Reshaping an antibody against a TldD/PmbA family protein

The target is a TldD/PmbA family protein from Hyphomicrobiales, possibly a single domain of it: MDADRIVALVTAAGIELTDRRRSAKGDGWSLSFSNGTTVEVGDDGSARIAGKGARAVATLLDLPAASRGT

We start from this antibody Fv, numbered sequentially along each chain: VH: EVQLQQSGPGLVKPSQTLSLTCAISGDSSSSTVSKLNWIRQSPSRGLEWLGRTLSKSSLVNDYAVSVKSRITINPDTSKNQFSLQLNSVTPEDTAVYYCARKRIPLDSDDTISGLDVWGQGTMVTVSS VL: QAVVTQPASVSGSPGQSITISCTGTSSDVRYYNYISWYQQHPGKAPKLIIYEDSKRPSGISYRFSGSKSGNTASLTISGLQAEDEANYYCSSLGPGISFGGGTKVTVL

Folding the sequences together gives this model.
């Protein structure tokens, strides 16, 4: 799953994208959403979902949620 | 209580389009999104996922590779329904067809990530 | 295109415990993340009994428990009863939903 697909799916559910940055290593994207969820998606299709609202976003994407980031 | 009620013809001729509708009742939450799925079941293939749409938009639909060239799933938010169209059917498409949903509350962690509500099933026979 | 496999049948006597396995067959680890289990009686739609490997929806008996280790998930039915006789399907998350072939549970 790539960043464009993740943005399309999450925004189609009414959750707004608030930030999109290339990752520090340059091997993926860091996505931030209005509900407090962050998604780290690699160019290899790997994804990690964290933050507030992560369960809803993970379910939209058919992916497991990461820990809540405490 | 949320219910899914299916409707559509049970007999379809080869080369025609199979069309089914699933009506959603008892779901009034405006802060909930649903993933709305079609699944079919036959003795030879078992349970087979066909595709899904979101309750609010068809822009991001996903379809099973095996039917992707022939399938369309559309939500109809004004009627609280969603549909299946499967073009160019053959006897291999004979099955019981189910709609099923996955509920996603956007304002809580109360998500059930499985298909928690299913329609009653529609037996569809493709025969001349 | 099944990515999970189940035994065709499992049987047990009333009051016993039985276990149904669901084993991943794909090298893509995205197919093993969350397993759900469904119960289906003849002529009825499937019913969700376990999601996210081990969670029960409201109204599902504690006699049903799920677990996962590595690429194998298990459904355990304890205190087996006549009404548990049904087909049981596992499913995995991934691109779409992948269902196992189903397991017929027979209560002897």
């Amino acid at each position: 799953m790539d960043a464009d697909r993740i943005v399309a799916l999450v925004t189609a559910a009414g959750i707004e994208l608030t930030d999109r940055r290339r990752s520090a290593k340059g091997d993926g994207w860091s996505l931030s959403f209005s509900n407090g969820t962050t998604v780290e998606v690699g160019d290899d299709g790997s994804a990690r979902i964290a933050g507030k609202g992560a369960r809803a976003v993970a379910t939209l994407l058919d992916l497991p949620a990461a820990s809540r980031g405490t | 209580e949320v219910q899914l009620q299916q409707s559509g013809p049970g007999l379809v001729k080869p080369s025609q389009t199979l069309s089914l509708t699933c009506a959603i009742s008892g779901d009034s939450s405006s802060s909930t999104v649903s993933k709305l799925n079609w699944i079919r079941q036959s003795p030879s293939r078992g349970l087979e996922w066909l595709g899904r749409t979101l309750s609010k938009s068809s822009l991001v639909n996903d379809y099973a590779v095996s039917v992707k060239s022939r399938i369309t799933i559309n939500p109809d938010t004004s009627k609280n329904q969603f549909s299946l169209q499967l073009n160019s059917v053959t006897p291999e498409d004979t099955a019981v067809y189910y709609c099923a949903r996955k509920r996603i509350p956007l304002d809580s962690d109360d998500t059930i990530s499985g298909l928690d509500v299913w329609g009653q099933g529609t037996m569809v026979t493709v025969s001349s | 295109q099944a990515v999970v496999t189940q035994p065709a049948s499992v049987s047990g006597s009333p009051g016993q415990s039985i276990t149904i396995s669901c084993t991943g067959t794909s090298s893509d680890v995205r197919y093993y993340n969350y397993i759900s289990w469904y119960q289906q009686h003849p002529g009825k739609a499937p019913k969700l009994i376990i999601y996210e490997d081990s969670k029960r929806p409201s109204g599902i008996s504690y006699r049903f428990s799920g677990s996962k280790s590595g690429n194998t998930a298990s459904l355990t039915i304890s205190g087996l009863q006549a009404e548990d006789e049904a087909n049981y399907y596992c499913s995995s998350l991934g691109p779409g939903i992948s269902f196992g072939g189903g397991t017929k549970v027979t209560v002897l």

All structures and outcomes here are computational predictions, and none has been measured.

The first trial swaps heavy lysine 102 to arginine and heavy isoleucine 104 to leucine, both in CDR-H3. Lys102 lies against target Thr59 and forms a salt bridge with target Asp62, while Ile104 rests on target Ala56, Thr59 and Leu60. Checked in silico, the pair looks like a downgrade. No reliable pose emerges, so we cannot say which swap is responsible, and the starting design remains our template.

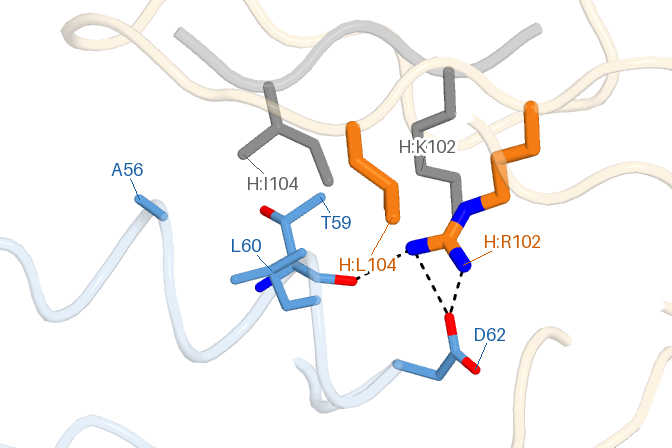
Heavy isoleucine 104 to leucine and lysine 102 to arginine beside target Ala56, Thr59, Leu60 and Asp62, with old side chains gray, new ones orange and target residues blue. Here and below, any dashes link polar atoms that lie close in one sampled model; the text follows the consensus of the predictions, so the two can differ.

Next is heavy valine 33 to tryptophan, in CDR-H1, where the valine touches target Ala13. With this swap, the binder is predicted to hold the target less firmly. The tryptophan reaches target Ala12 as well, so extra contact is no guarantee of improvement. Its large ring may sit awkwardly against these small helical residues.

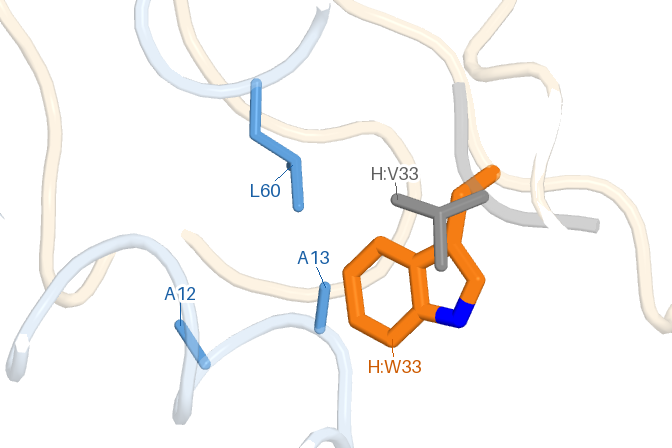
Heavy valine 33 to tryptophan, with target Ala12, Ala13 and Leu60.

Now take heavy threonine 111 to glutamine. Thr111 makes a backbone hydrogen bond with target Arg55 and leans on target Thr59. Predicted affinity improves, and this becomes the template. Glutamine keeps the hydrogen bond and lies along target Arg55, Ala56 and Thr59. Its longer, uncharged side chain probably covers this partly polar stretch of helix better.

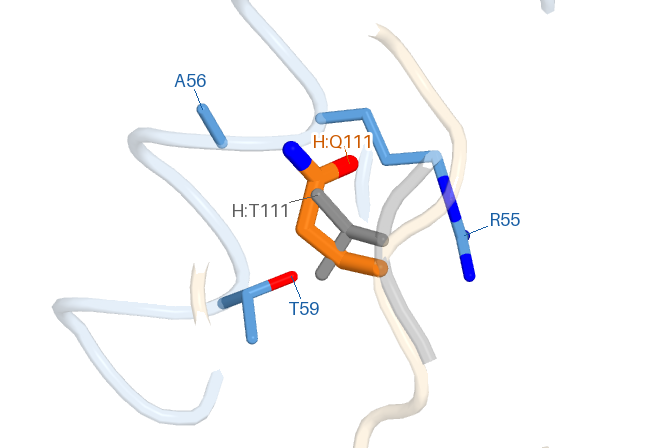
Heavy threonine 111 to glutamine, with target Arg55, Ala56 and Thr59.

Trial four combines heavy lysine 102 to arginine, at the salt bridge to target Asp62, with heavy glutamine 111 to threonine, on that same helix. In the model, the binder becomes far less sticky. Arg102 keeps the bridge, but heavy Arg52 loses its own to Asp62. Thr111 hydrogen bonds to target Thr59 and lets go of Arg55. Undoing the glutamine presumably costs something, and the bulkier arginine may unsettle the charges around Asp62.

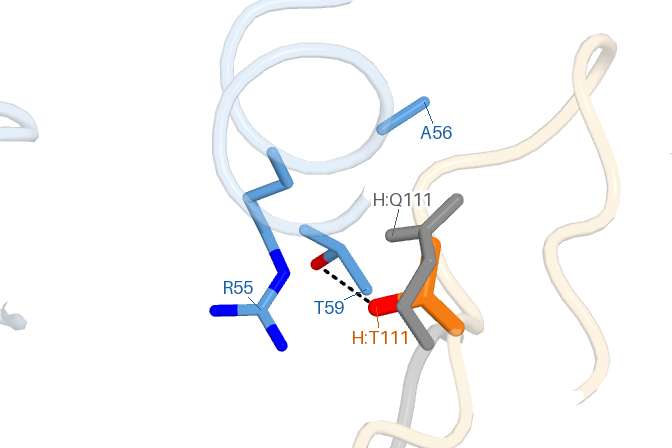
Heavy glutamine 111 to threonine, with target Arg55, Ala56 and Thr59.

Back on the template, we have three heavy swaps: lysine 35 to valine, isoleucine 104 to leucine and glutamine 111 to alanine. Lys35 touches target Leu9 and Leu60, hydrogen bonds to the Leu60 backbone and pairs with target Asp62. The other two cover the helix from target Arg55 to Leu60. Computationally, this is a large downgrade. Leu104 keeps the same neighbours, but Val35 hardly reaches Leu60, and Ala111 retains only its backbone bond and contact with Thr59. The two shortened side chains are the likely cause.

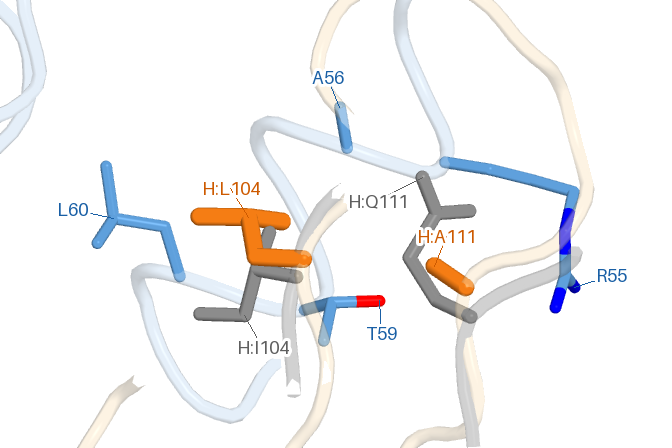
Heavy glutamine 111 to alanine and isoleucine 104 to leucine, with target Arg55, Ala56, Thr59 and Leu60.

Trial six swaps heavy valine 60 to alanine, asparagine 61 to glycine and proline 105 to valine. Val60, in CDR-H2, sits on target Ala8, Leu9 and Ala12 and has a backbone bond to Arg5. Asn61 only grazes target Arg5, and Pro105 grazes Ala56. The binder is expected to grip more firmly, and all three enter the template. Ala60 keeps just the backbone bond, while heavy Leu59 moves onto target Ala8 and Leu9. Smaller residues may let the loop resettle, though no single swap can be credited.

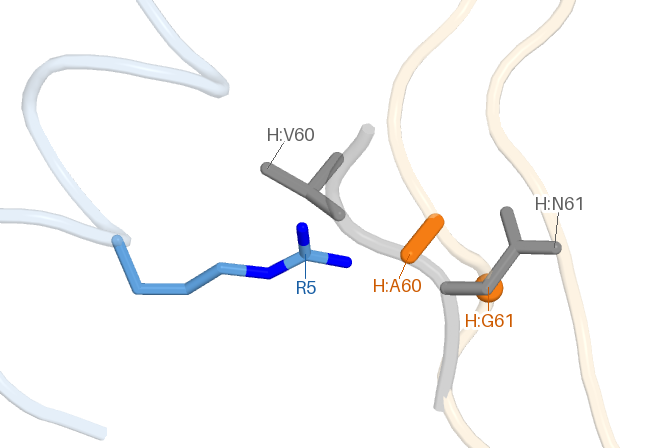
Heavy valine 60 to alanine and asparagine 61 to glycine near target Arg5, with the old binder laid onto the new pose.

Now we swap heavy serine 108 to asparagine, light asparagine 33 to tryptophan and light glutamate 52 to leucine. Ser108 brushes target Ala56, Asn33 touches target Pro64, and Glu52 pairs with target Arg55. Predicted affinity falls sharply. There is no trustworthy pose to inspect, but leucine cannot replace a salt bridge, which makes it one suspect.

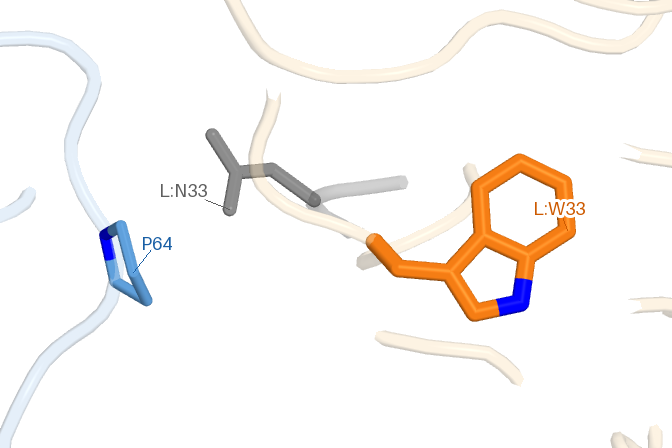
Light asparagine 33 to tryptophan, with target Pro64.

Trial eight brings heavy lysine 102 to leucine, heavy leucine 106 to isoleucine and light tyrosine 34 to aspartate. Here Lys102 bonds to the target's Thr59 backbone and Asp62, Leu106 touches target Ala13, and Tyr34 meets target Pro64 and hydrogen bonds to the Ala65 backbone. The modelled binder is much less sticky. Asp34 preserves those contacts, but Ile106 draws back and Leu102 loses both polar links. Taking a positive partner from Asp62 is plausibly a major cost.

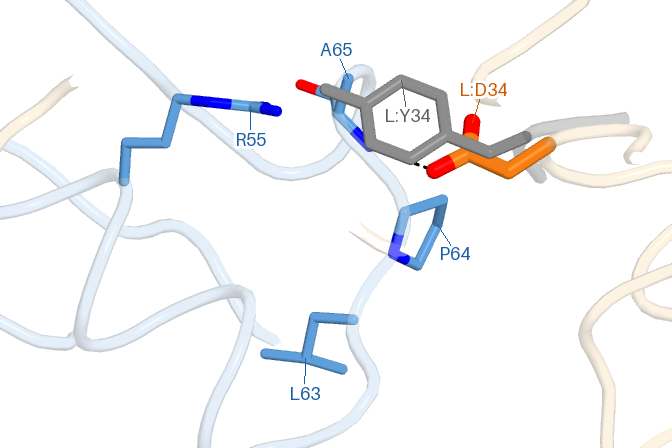
Light tyrosine 34 to aspartate, with target Arg55, Leu63, Pro64 and Ala65.

Next come heavy valine 33 to threonine, heavy glycine 61 to leucine and light tyrosine 34 to valine. The old residues touch target Ala13, lie at the edge of Arg5, and meet Pro64 and Ala65, respectively. In silico, this looks like a steep downgrade. Thr33 has no lasting contact, and Val34 loses the hydrogen bond. Leu61 takes over the backbone bond to Arg5, but heavy Leu59 leaves target Ala8 and Leu9. The damage may be spread over all three sites.

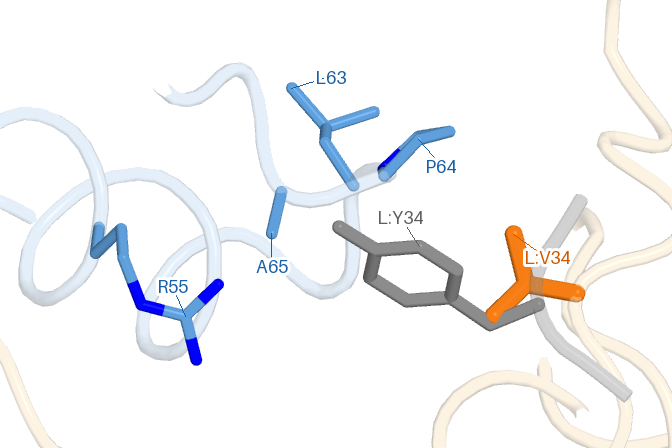
Light tyrosine 34 to valine, with target Arg55, Leu63, Pro64 and Ala65.

Trial ten swaps heavy leucine 59 to isoleucine and heavy glycine 61 to arginine. Leu59 covers target Ala8, Leu9 and Ala12, and Gly61 skims Arg5. The predicted hold weakens. Ile59 makes only glancing contact, and although Arg61 forms a backbone bond with Arg5, heavy Asp62 loses its salt bridge to that target residue. Both replacements for Gly61 coincide with poorer contact at heavy 59, suggesting the loop benefits from glycine.

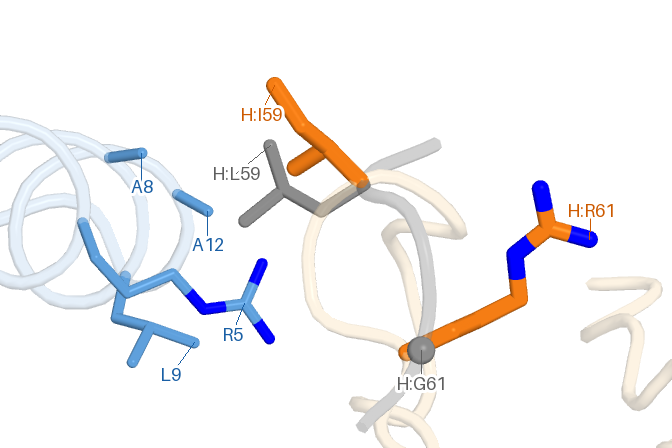
Heavy leucine 59 to isoleucine and glycine 61 to arginine, with target Arg5, Ala8, Leu9 and Ala12.

We move to heavy arginine 52 to leucine, leucine 54 to phenylalanine and glutamine 111 to glutamate. Arg52 pairs with target Asp62, Leu54 touches target Ala12, and Gln111 lies along target Arg55, Ala56 and Thr59. Computed affinity is much worse. The complex has no dependable pose, so it is only a guess that losing another positive partner for Asp62 matters.

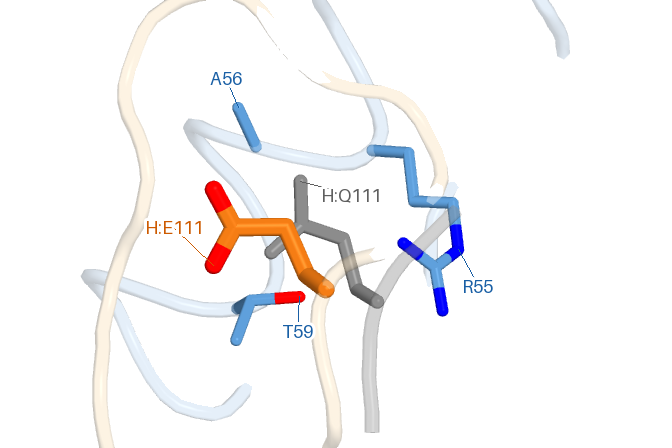
Heavy glutamine 111 to glutamate, with target Arg55, Ala56 and Thr59.

Trial twelve pairs heavy isoleucine 104 to phenylalanine with light asparagine 33 to leucine. Ile104 rests on target Ala56, Thr59 and Leu60, and Asn33 on target Pro64. Together they render the modelled binder far less sticky. Leu33 still meets Pro64, while Phe104 trades Ala56 for target Ala13. The ring may fit this spot poorly, but the two effects cannot be separated here.

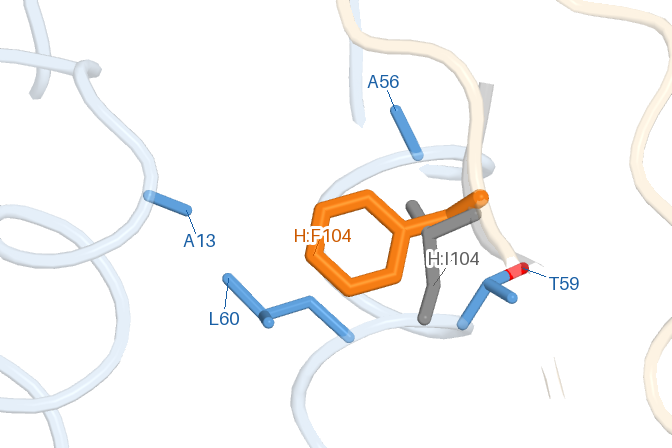
Heavy isoleucine 104 to phenylalanine, with target Ala13, Ala56, Thr59 and Leu60.

Consider heavy serine 57 to tyrosine with light leucine 93 to isoleucine. Both are marginal, Ser57 near target Ala12 and Leu93 near target Asp62. The calculation suggests a downgrade. Ile93 stays marginal, while Tyr57 touches Ala12 and hydrogen bonds to its backbone. Heavy Leu59 slips off target Ala8, but the contacts do not clearly explain the result.

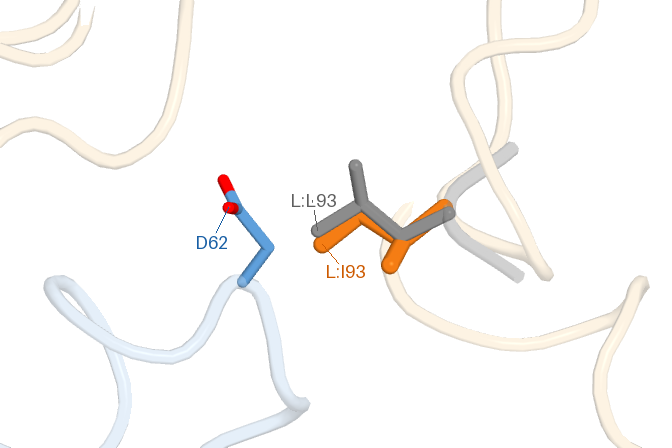
Light leucine 93 to isoleucine, with target Asp62.

Trial fourteen reverses two charges, heavy lysine 102 to aspartate and light lysine 55 to aspartate. Lys102 bonds to target Thr59 and Asp62, while Lys55 sits near the like charge of target Arg55. The binder is predicted to hold far less firmly. Light Asp55 finds no steady partner, and heavy Asp102 now faces the negative Asp62. That repulsion probably outweighs any relief near Arg55.

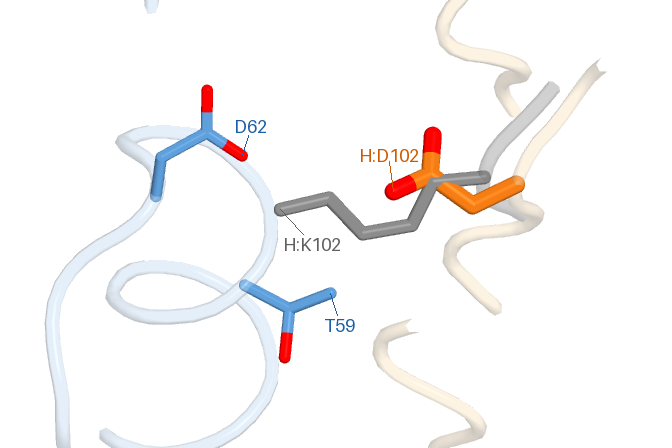
Heavy lysine 102 to aspartate, with target Thr59 and Asp62.

Now we swap heavy lysine 35 to tryptophan and heavy serine 113 to aspartate. Lys35 bonds to the target's Leu60 backbone and Asp62, while Ser113 just reaches target Thr59. Predicted affinity improves, and both join the template. Trp35 gives up the salt bridge but keeps the hydrogen bond and presses on target Leu9 and Leu60. Asp113 touches Thr59 and pairs with target Arg68, despite lying near Asp62. Light Tyr34 shifts from target Pro64 to Ala65 and Arg68. The ring against the leucines, the new bridge, or both could account for the gain.

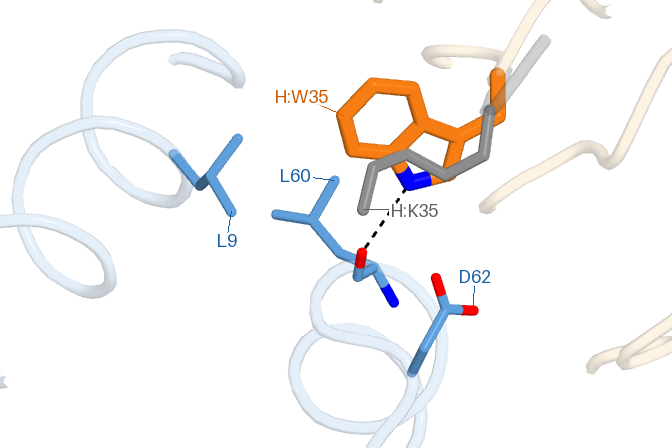
Heavy lysine 35 to tryptophan, with target Leu9, Leu60 and Asp62.

Trial sixteen takes heavy isoleucine 104 to phenylalanine alone, again starting from contacts with target Ala56, Thr59 and Leu60. The binder comes out less sticky in the prediction. Phe104 touches target Ala13 and Leu60, leaving Ala56 and Thr59, and heavy Trp35 and Leu54 no longer rest on Leu60. The ring seems to crowd its neighbours.

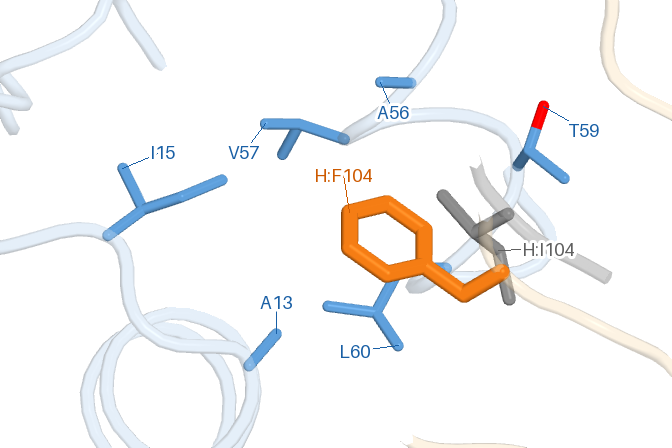
Heavy isoleucine 104 to phenylalanine, with target Ala13, Ile15, Ala56, Val57, Thr59 and Leu60.

Then we have heavy glutamine 111 to tryptophan and heavy aspartate 113 to glycine. Gln111 covers target Arg55, Ala56 and Thr59, and Asp113 touches target Thr59 and pairs with Arg68. Checked in silico, this is a large downgrade. Trp111 keeps the glutamine's contacts, but Gly113 scarcely reaches the target. The missing Arg68 bridge is a likely reason, though tryptophan's bulk may contribute.

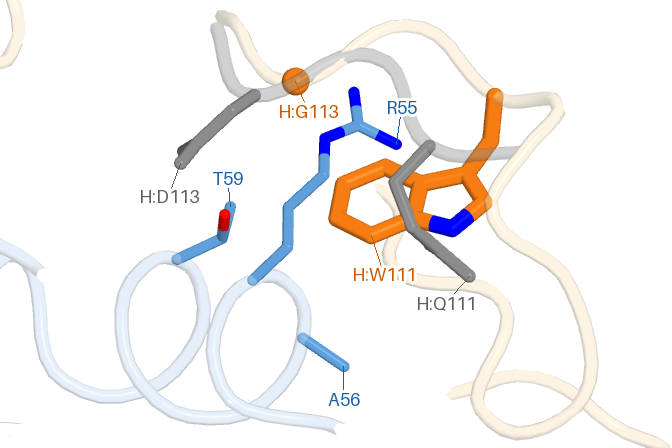
Heavy glutamine 111 to tryptophan and aspartate 113 to glycine near target Arg55, Ala56 and Thr59, with the old binder laid onto the new pose.

The best design is therefore the template from trial fifteen, carrying heavy Trp35, Ala60, Gly61, Val105, Gln111 and Asp113. Its interface is modelled with confidence, and it is predicted to bind far better than the start. Here is its sequence: VH: EVQLQQSGPGLVKPSQTLSLTCAISGDSSSSTVSWLNWIRQSPSRGLEWLGRTLSKSSLAGDYAVSVKSRITINPDTSKNQFSLQLNSVTPEDTAVYYCARKRIVLDSDDQIDGLDVWGQGTMVTVSS VL: QAVVTQPASVSGSPGQSITISCTGTSSDVRYYNYISWYQQHPGKAPKLIIYEDSKRPSGISYRFSGSKSGNTASLTISGLQAEDEANYYCSSLGPGISFGGGTKVTVL

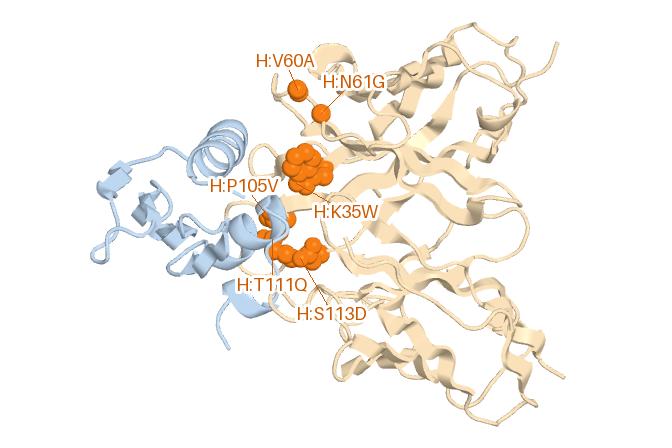
The whole final complex, with the target pale blue, the binder pale orange and side chains that differ from the start as orange spheres.

So what does this target want? The predictions favor hydrophobic cover for its helices: heavy Trp35 on target Leu9 and Leu60, heavy Leu59 on Ala8, Leu9 and Ala12, and a compact, branched heavy Ile104 on Ala56, Thr59 and Leu60. Small residues at heavy 60 and 61 appear to help Leu59 settle, and a long, neutral glutamine suits heavy 111.

Around that core, they favor matched charges. Heavy Lys102 and Arg52 meet target Asp62, heavy Asp113 meets target Arg68, light Glu52 meets target Arg55, and heavy Asp62 meets target Arg5. They disfavor tryptophan at heavy 33 and phenylalanine at heavy 104, and every design that replaced heavy Lys102 or light Tyr34 fared worse, although always with other swaps present. Avoid adding bulk merely to gain contacts, since it can push useful neighbours off the target.